# Reshaping a nanobody against a BolA/IbaG protein

The target is a BolA/IbaG family iron-sulfur metabolism protein from Guyparkeria. The site centers on a glutamate-rich helix, the loop after it and neighboring helices.

Target sequence: MARQARVISDSRRPSSNPHDPEDLPQMTDNEIIELIQAELPDARVRPDGEGCNFRIAVTSSAFVGKSLLQQHQILNRILKPSLDSGELHAVTYDTRTPDS

Starting nanobody: DVQLVESGGGLVQAGGSLRLSCAASGFSVSNSILYWGRQAPGKGREWVSGIGLLLGITAYASSVKGRFTISRDNAKNTLYLQMNNLKPEDTALYYCVKRVLIRGGPGSRLRAVDYWGQGTQVTVSS

Here is the predicted structure of the unmutated complex.
Amino acid sequence: MARQARVISDSRRPSSNPHDPEDLPQMTDNEIIELIQAELPDARVRPDGEGCNFRIAVTSSAFVGKSLLQQHQILNRILKPSLDSGELHAVTYDTRTPDS
Amino acid sequence: DVQLVESGGGLVQAGGSLRLSCAASGFSVSNSILYWGRQAPGKGREWVSGIGLLLGITAYASSVKGRFTISRDNAKNTLYLQMNNLKPEDTALYYCVKRVLIRGGPGSRLRAVDYWGQGTQVTVSS
């Protein structure tokens, strides 16, 4: 079988200061976008925040026909590992369906 | 051991149709980030179509929307790309890709690792 090609990507940046016991891993905008688009490949995602606190605007066809609560539950499910780890702490969602 | 094997390419006249298959082994297509990419001669790689991890939401590049349909068959562990109304500009090597999002130890950033198939050639004559 032909060898599978692997793209090596290094988005890792050391963010911790060993002298700061409260320096937790922080999410970047790109990491939030990648996680959401993994489930919602049509999504337009605009994170706004710093540290572990974000407001995230998401437009996706997955929200059509769903209540606001259901829409937010989809995003919470997607981001659950990051919420459980504490990399995201306070998240507010602005969910919308596509314009057309 | 992740493997992706594309098939179904070939020579076809403009306006014709092909169905590409990507047989997967070493993982389940039903629980994976998967997409089709293509590379035309002398050009960079282009994302073509993707399907969501659990919810199965599909998305398409504007150049193929309305003509191409991505799907997966969990029983056969296979990803498909149905290509209709083919045009000469669709001529390319088509490959399926599994994207894995990896988080290292504490303080490490999320990174993407892509597993690519060998590709299957699609040639559309005018």

Structures and binding effects here are all computed, not measured. Residues are numbered sequentially along each chain, without an antibody numbering scheme. Substitutions are always in the nanobody, and each design builds on the best design so far.

## L55Y/A59L

In CDR2, Leu55 contacts target Glu39, and Ala59 rests against target Pro41 and Asp42. What do larger side chains do here?

The design underperforms badly in silico, with no reliable binding pose. Crowding at either position could be responsible.

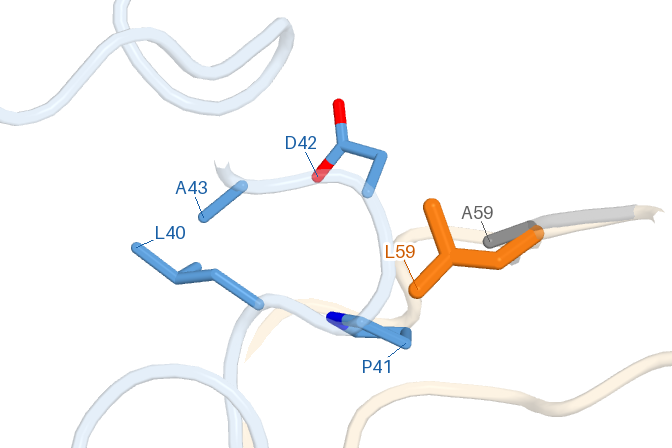
A59L overlaid on the earlier pose, with the old side chain gray, the new one orange, and target Leu40, Pro41, Asp42 and Ala43 blue. These views use one predicted model apiece and draw its polar contacts as dashes; the discussion ignores those that don't recur across predictions.

## L53G/L110I

Leu53 touches target Glu39, while Leu110 in CDR3 lies against target Glu31, Glu34 and Leu35. How do glycine and isoleucine compare?

The pair is predicted to improve binding and is carried forward. Gly53 keeps the backbone hydrogen bonds to target Ala38 and Glu39, Ile110 loses the Glu34 contact, and a shifted pose brings Leu55 onto target Ile78. Glycine may let CDR2 settle better, though neither substitution is tested alone.

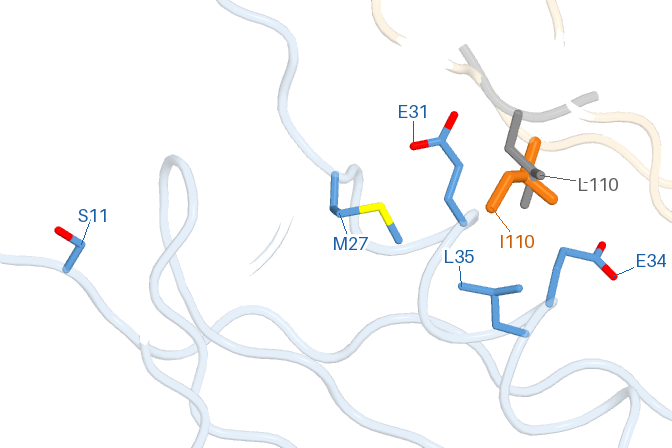
L110I beside target Glu31, Glu34 and Leu35.

## I110Y

Ile110 sits against target Glu31 and Leu35, its backbone hydrogen-bonded to Glu31. What if it becomes tyrosine?

This is expected to hurt severely. No convincing complex emerges, perhaps because the ring is too large for this spot on the helix.

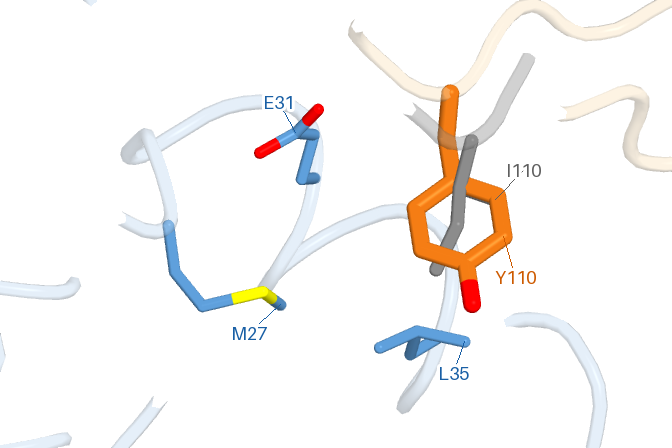
I110Y with target Met27, Glu31 and Leu35.

## I51N/L101I

Ile51 only grazes target Pro41, and Leu101 contacts target Glu34 and Leu35. How do asparagine and isoleucine fare in their places?

The design is predicted to bind more weakly. Ile101 moves to target Ala38, and two links disappear: Arg99's salt bridge to target Glu34 and Gly53's hydrogen bond to Ala38. The lost charge pairing may contribute.

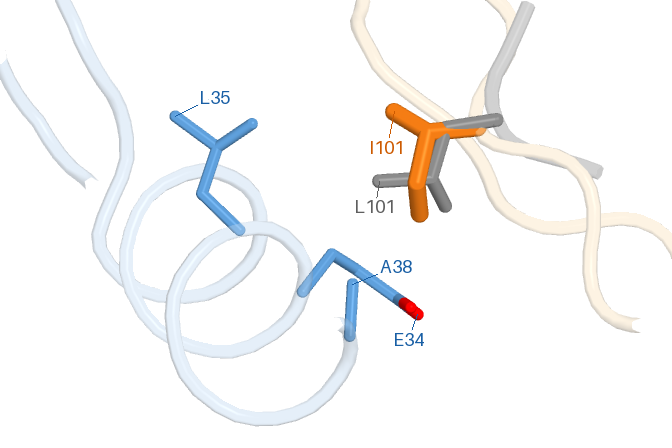
L101I with target Glu34, Leu35 and Ala38.

## G53N/L101I

Gly53 bonds through its backbone to target Ala38 and Glu39. What happens when asparagine replaces it, alongside the same Leu101 substitution?

This pair is predicted to impair binding. Asn53 keeps only the Glu39 bond, Ile101 again meets Ala38, and Arg99 again loses its salt bridge. A side chain at 53 may nudge the loops out of position.

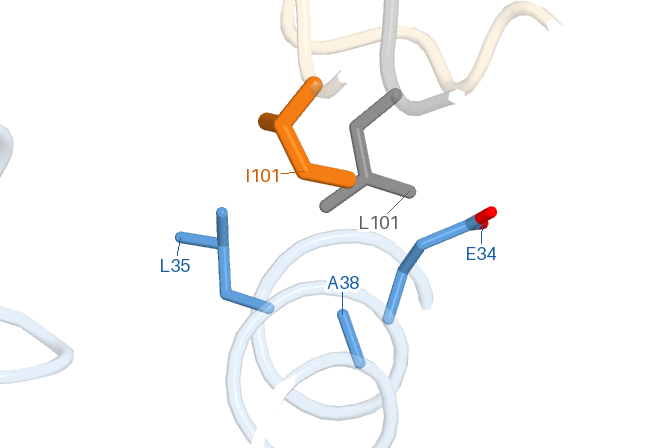
L101I near target Glu34, Leu35 and Ala38.

## I57K

Ile57 nestles against target Leu40 and Ala62. What does lysine do there?

The substitution is predicted to be strongly deleterious, leaving no dependable pose. Placing a charge against this nonpolar patch probably costs too much lost hydration.

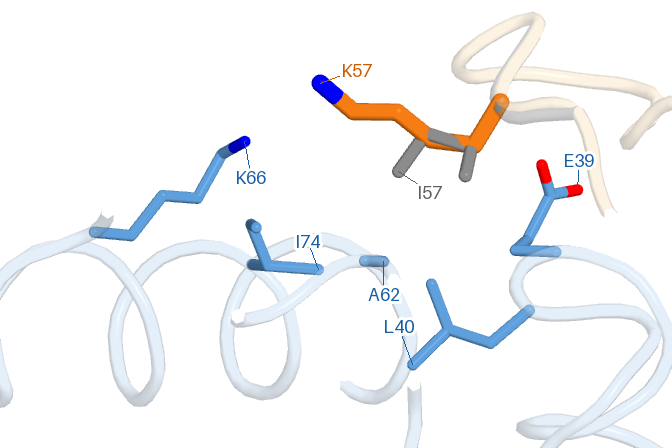
I57K overlaid on the earlier pose, near target Leu40, Ala62, Lys66 and Ile74.

## L55S

Leu55 leans on target Arg77 and Ile78, and its backbone bonds to target Glu39. How does small, polar serine compare?

It is predicted to bind far more weakly, and the nanobody cannot be placed reliably. Serine likely offers too little hydrophobic surface to replace leucine.

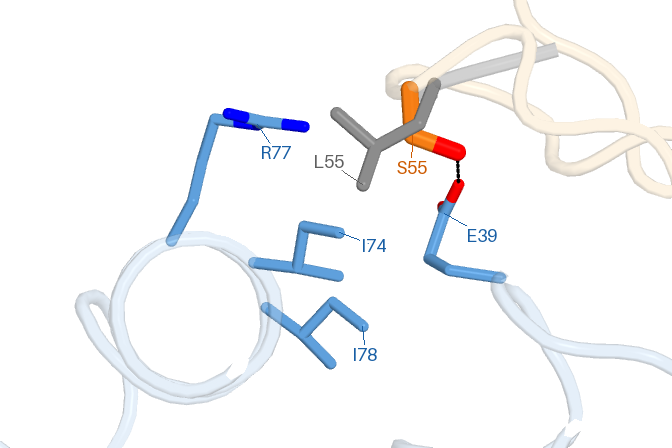
L55S with target Glu39, Ile74, Arg77 and Ile78.

## L101I

Leu101 touches target Glu34 and Leu35. What does isoleucine do on its own?

It is predicted to be neutral, so leucine stays. Ile101 moves to target Ala38, and new packing elsewhere may offset lost backbone hydrogen bonds. This suggests that the earlier pairs suffer from I51N and G53N, alone or in combination with L101I.

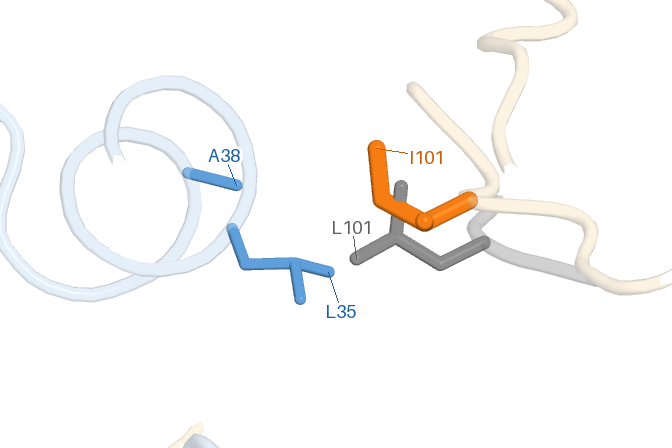
L101I by target Leu35 and Ala38, with the old binder overlaid on the new pose.

## G53I/R109G

Gly53 bonds to target Ala38 and Glu39, while Arg109 forms a salt bridge with target Glu31 and a hydrogen bond to target Gln26's backbone. What if they become isoleucine and glycine?

The design underperforms in silico. Ile53 keeps both backbone bonds, but Gly109 scarcely reaches the target. Although Arg103 picks up Glu31, Arg99 loses target Glu34. The broken salt bridges may explain the decline, but neither substitution can be singled out.

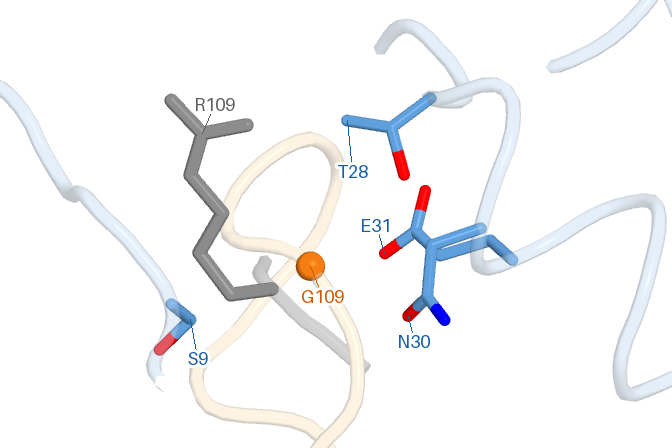
R109G near target Thr28, Asn30 and Glu31, with the old binder overlaid on the new pose.

## R103I/R109L

Arg103 pairs with target Glu87, and Arg109 with target Glu31. How do two hydrophobic replacements fare?

They are expected to hurt greatly, and no credible pose remains. Removing both positive charges probably leaves CDR3 poorly matched to this acidic surface.

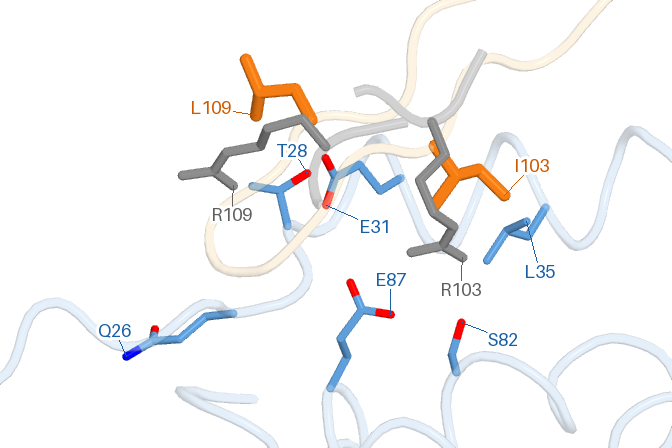
R103I/R109L overlaid on the earlier pose, near target Gln26, Glu31 and Glu87.

## R103V

What if only Arg103, the partner of target Glu87, changes, this time to valine?

The substitution is predicted to be deleterious. Val103 makes no consistent target contact and the pose shifts, suggesting that arginine's reach and charge help hold the loop.

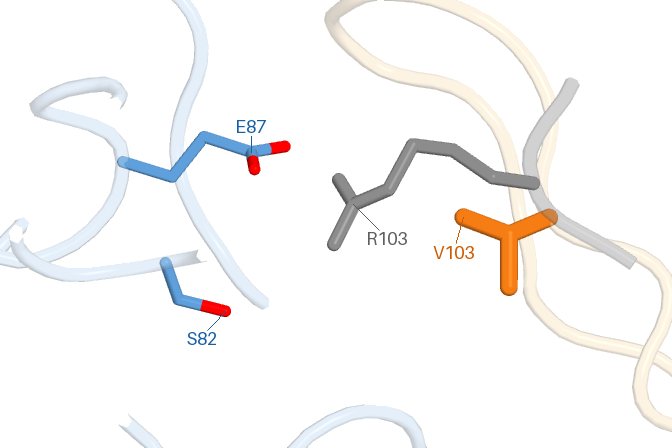
R103V with target Ser82 and Glu87.

## I57Y/L101Q

Ile57 contacts target Leu40 and Ala62, and Leu101 contacts target Glu34 and Leu35. What do tyrosine and glutamine bring?

The design performs about equally in silico and is not kept. Tyr57 retains both contacts and adds target Ile74, while Gln101 gives up Leu35 but hydrogen-bonds to Glu34. Gains and losses may cancel, and position 57 appears to accept a ring more readily than a charge.

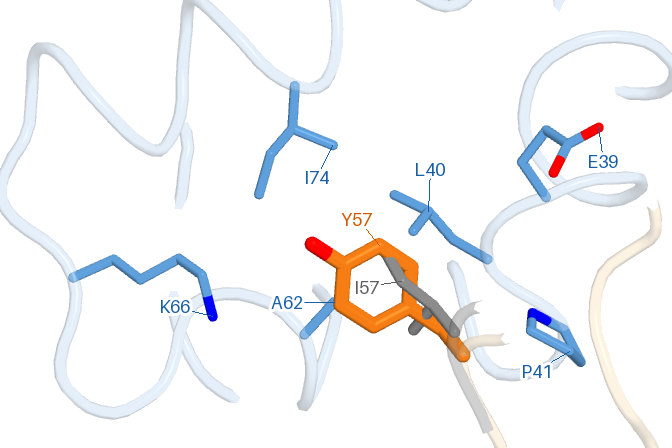
I57Y among target Leu40, Ala62 and Ile74.

## R99N

Arg99 forms a salt bridge with target Glu34 but also lies near the like-charged target Arg3. What does uncharged asparagine change?

It is predicted to impair binding. Asn99 has no lasting target contact, and Gly53 loses its bond to target Ala38. The salt bridge apparently outweighs any repulsion.

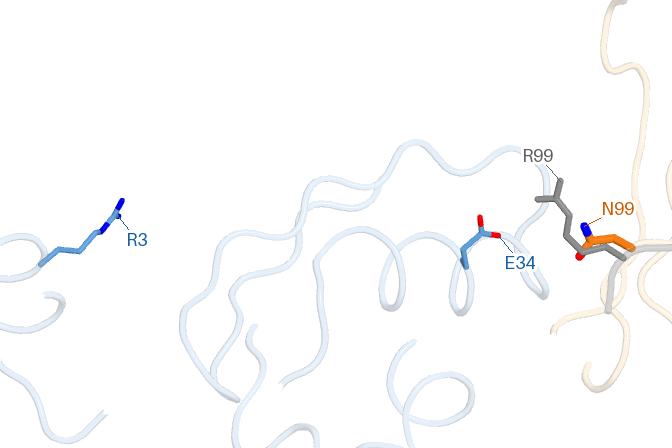
R99N with target Arg3 and Glu34.

## I33A/L54I

Ile33 in CDR1 touches target Ala38, and Leu54 touches target Glu39. How do alanine and isoleucine compare?

The pair is predicted to be neutral and is set aside. Ala33 still reaches Ala38, and Ile54 loses its packing but keeps the backbone bond to Glu39. Neither original side chain seems essential.

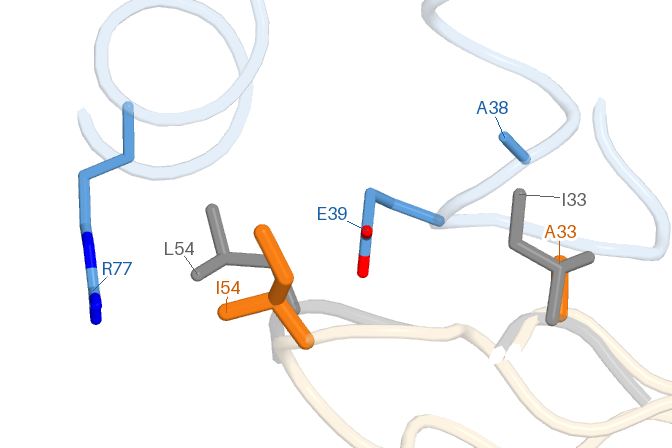
I33A/L54I near target Ala38, Glu39 and Arg77.

## I110L/D114Y

Ile110 rests on target Glu31 and Leu35, whereas Asp114 has no stable target contact. What follows from restoring leucine at 110 and placing tyrosine at 114?

This design outperforms the best design so far in silico, and both substitutions are kept. Leu110 makes the same contacts, Tyr114 finds no steady partner, and the shifted pose brings Arg109 against target Thr28. The contacts do not clearly explain the gain.

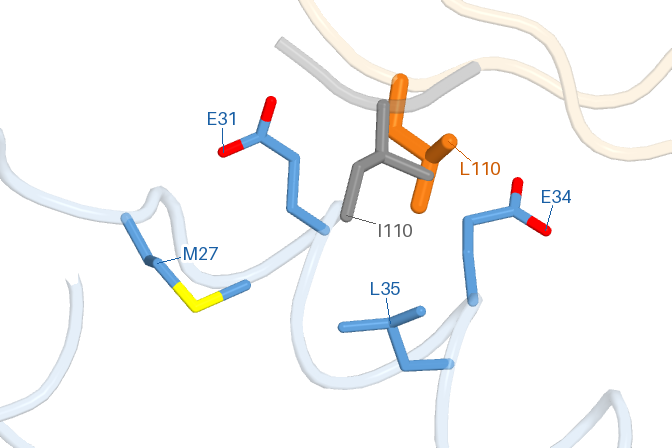
I110L beside target Met27, Glu31, Glu34 and Leu35.

## A112S

Ala112 just brushes target Glu34. What does adding a hydroxyl group do?

Serine is predicted to be beneficial and is carried forward. Ser112 hydrogen-bonds to Glu34 as the pose adjusts, probably turning a marginal contact into a useful one with little added bulk.

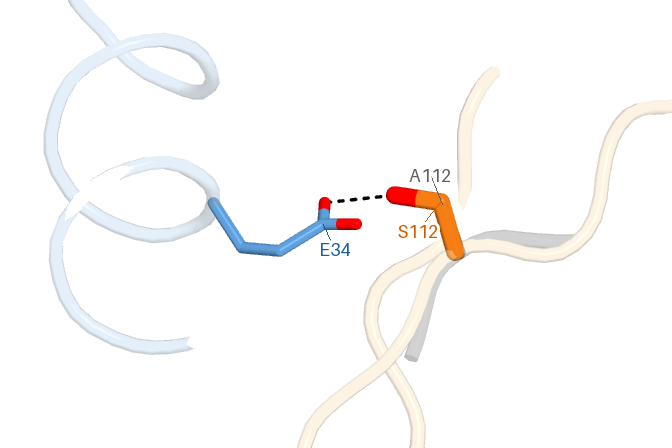
A112S with target Glu34.

## G52S/L55F

Gly52 lightly contacts target Ala38, Glu39 and Pro41, while Leu55 fits against target Glu39, Arg77 and Ile78. How do serine and phenylalanine fare?

The design is predicted to bind much more weakly, with no trustworthy pose. Either larger residue could crowd CDR2 against the target.

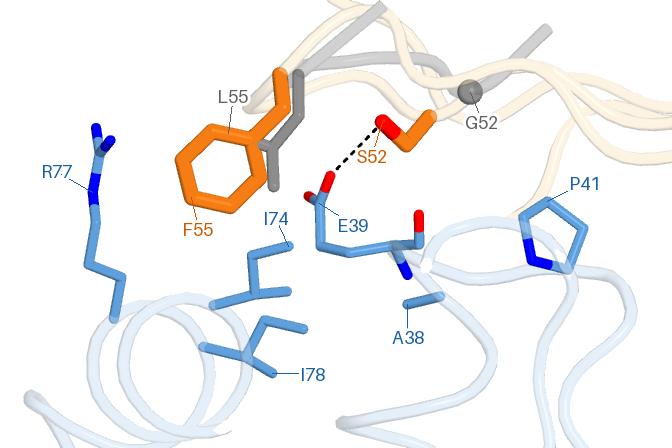
G52S/L55F near target Ala38, Glu39, Pro41, Arg77 and Ile78.

## The final design: L53G/A112S/D114Y

The best design overall carries L53G/A112S/D114Y, with position 110 back at leucine. It far outperforms the starting nanobody in silico, and its interface is confidently predicted.

Final sequence: DVQLVESGGGLVQAGGSLRLSCAASGFSVSNSILYWGRQAPGKGREWVSGIGGLLGITAYASSVKGRFTISRDNAKNTLYLQMNNLKPEDTALYYCVKRVLIRGGPGSRLRSVYYWGQGTQVTVSS

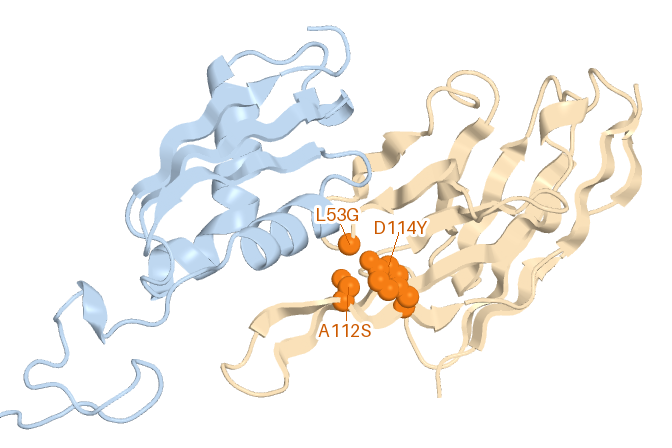
The final complex, with the target pale blue, the nanobody pale orange and side chains that differ from the start as orange spheres.

## What this target wants

The predictions favor charged and polar CDR3 side chains facing the target's glutamates. Arg99 and Ser112 engage target Glu34, while Arg103 reaches target Glu31 and Glu87. Single substitutions support all three choices.

They also favor well-fitted hydrophobic residues: Leu55 against target Arg77 and Ile78, Ile57 against target Leu40 and Ala62, and Leu110 against target Leu35. The CDR2 backbone bonds to target Ala38 and Glu39, with glycine at 53 in the best design, and Trp47 and Ala59 cover target Pro41 and Asp42. Nanobody positions 33, 54 and 101 appear more forgiving.

The predictions argue against removing Arg99 or Arg103, and against serine at 55, lysine at 57 or tyrosine at 110. Aromatic rings at 55 also look risky, although both appear only alongside a second substitution.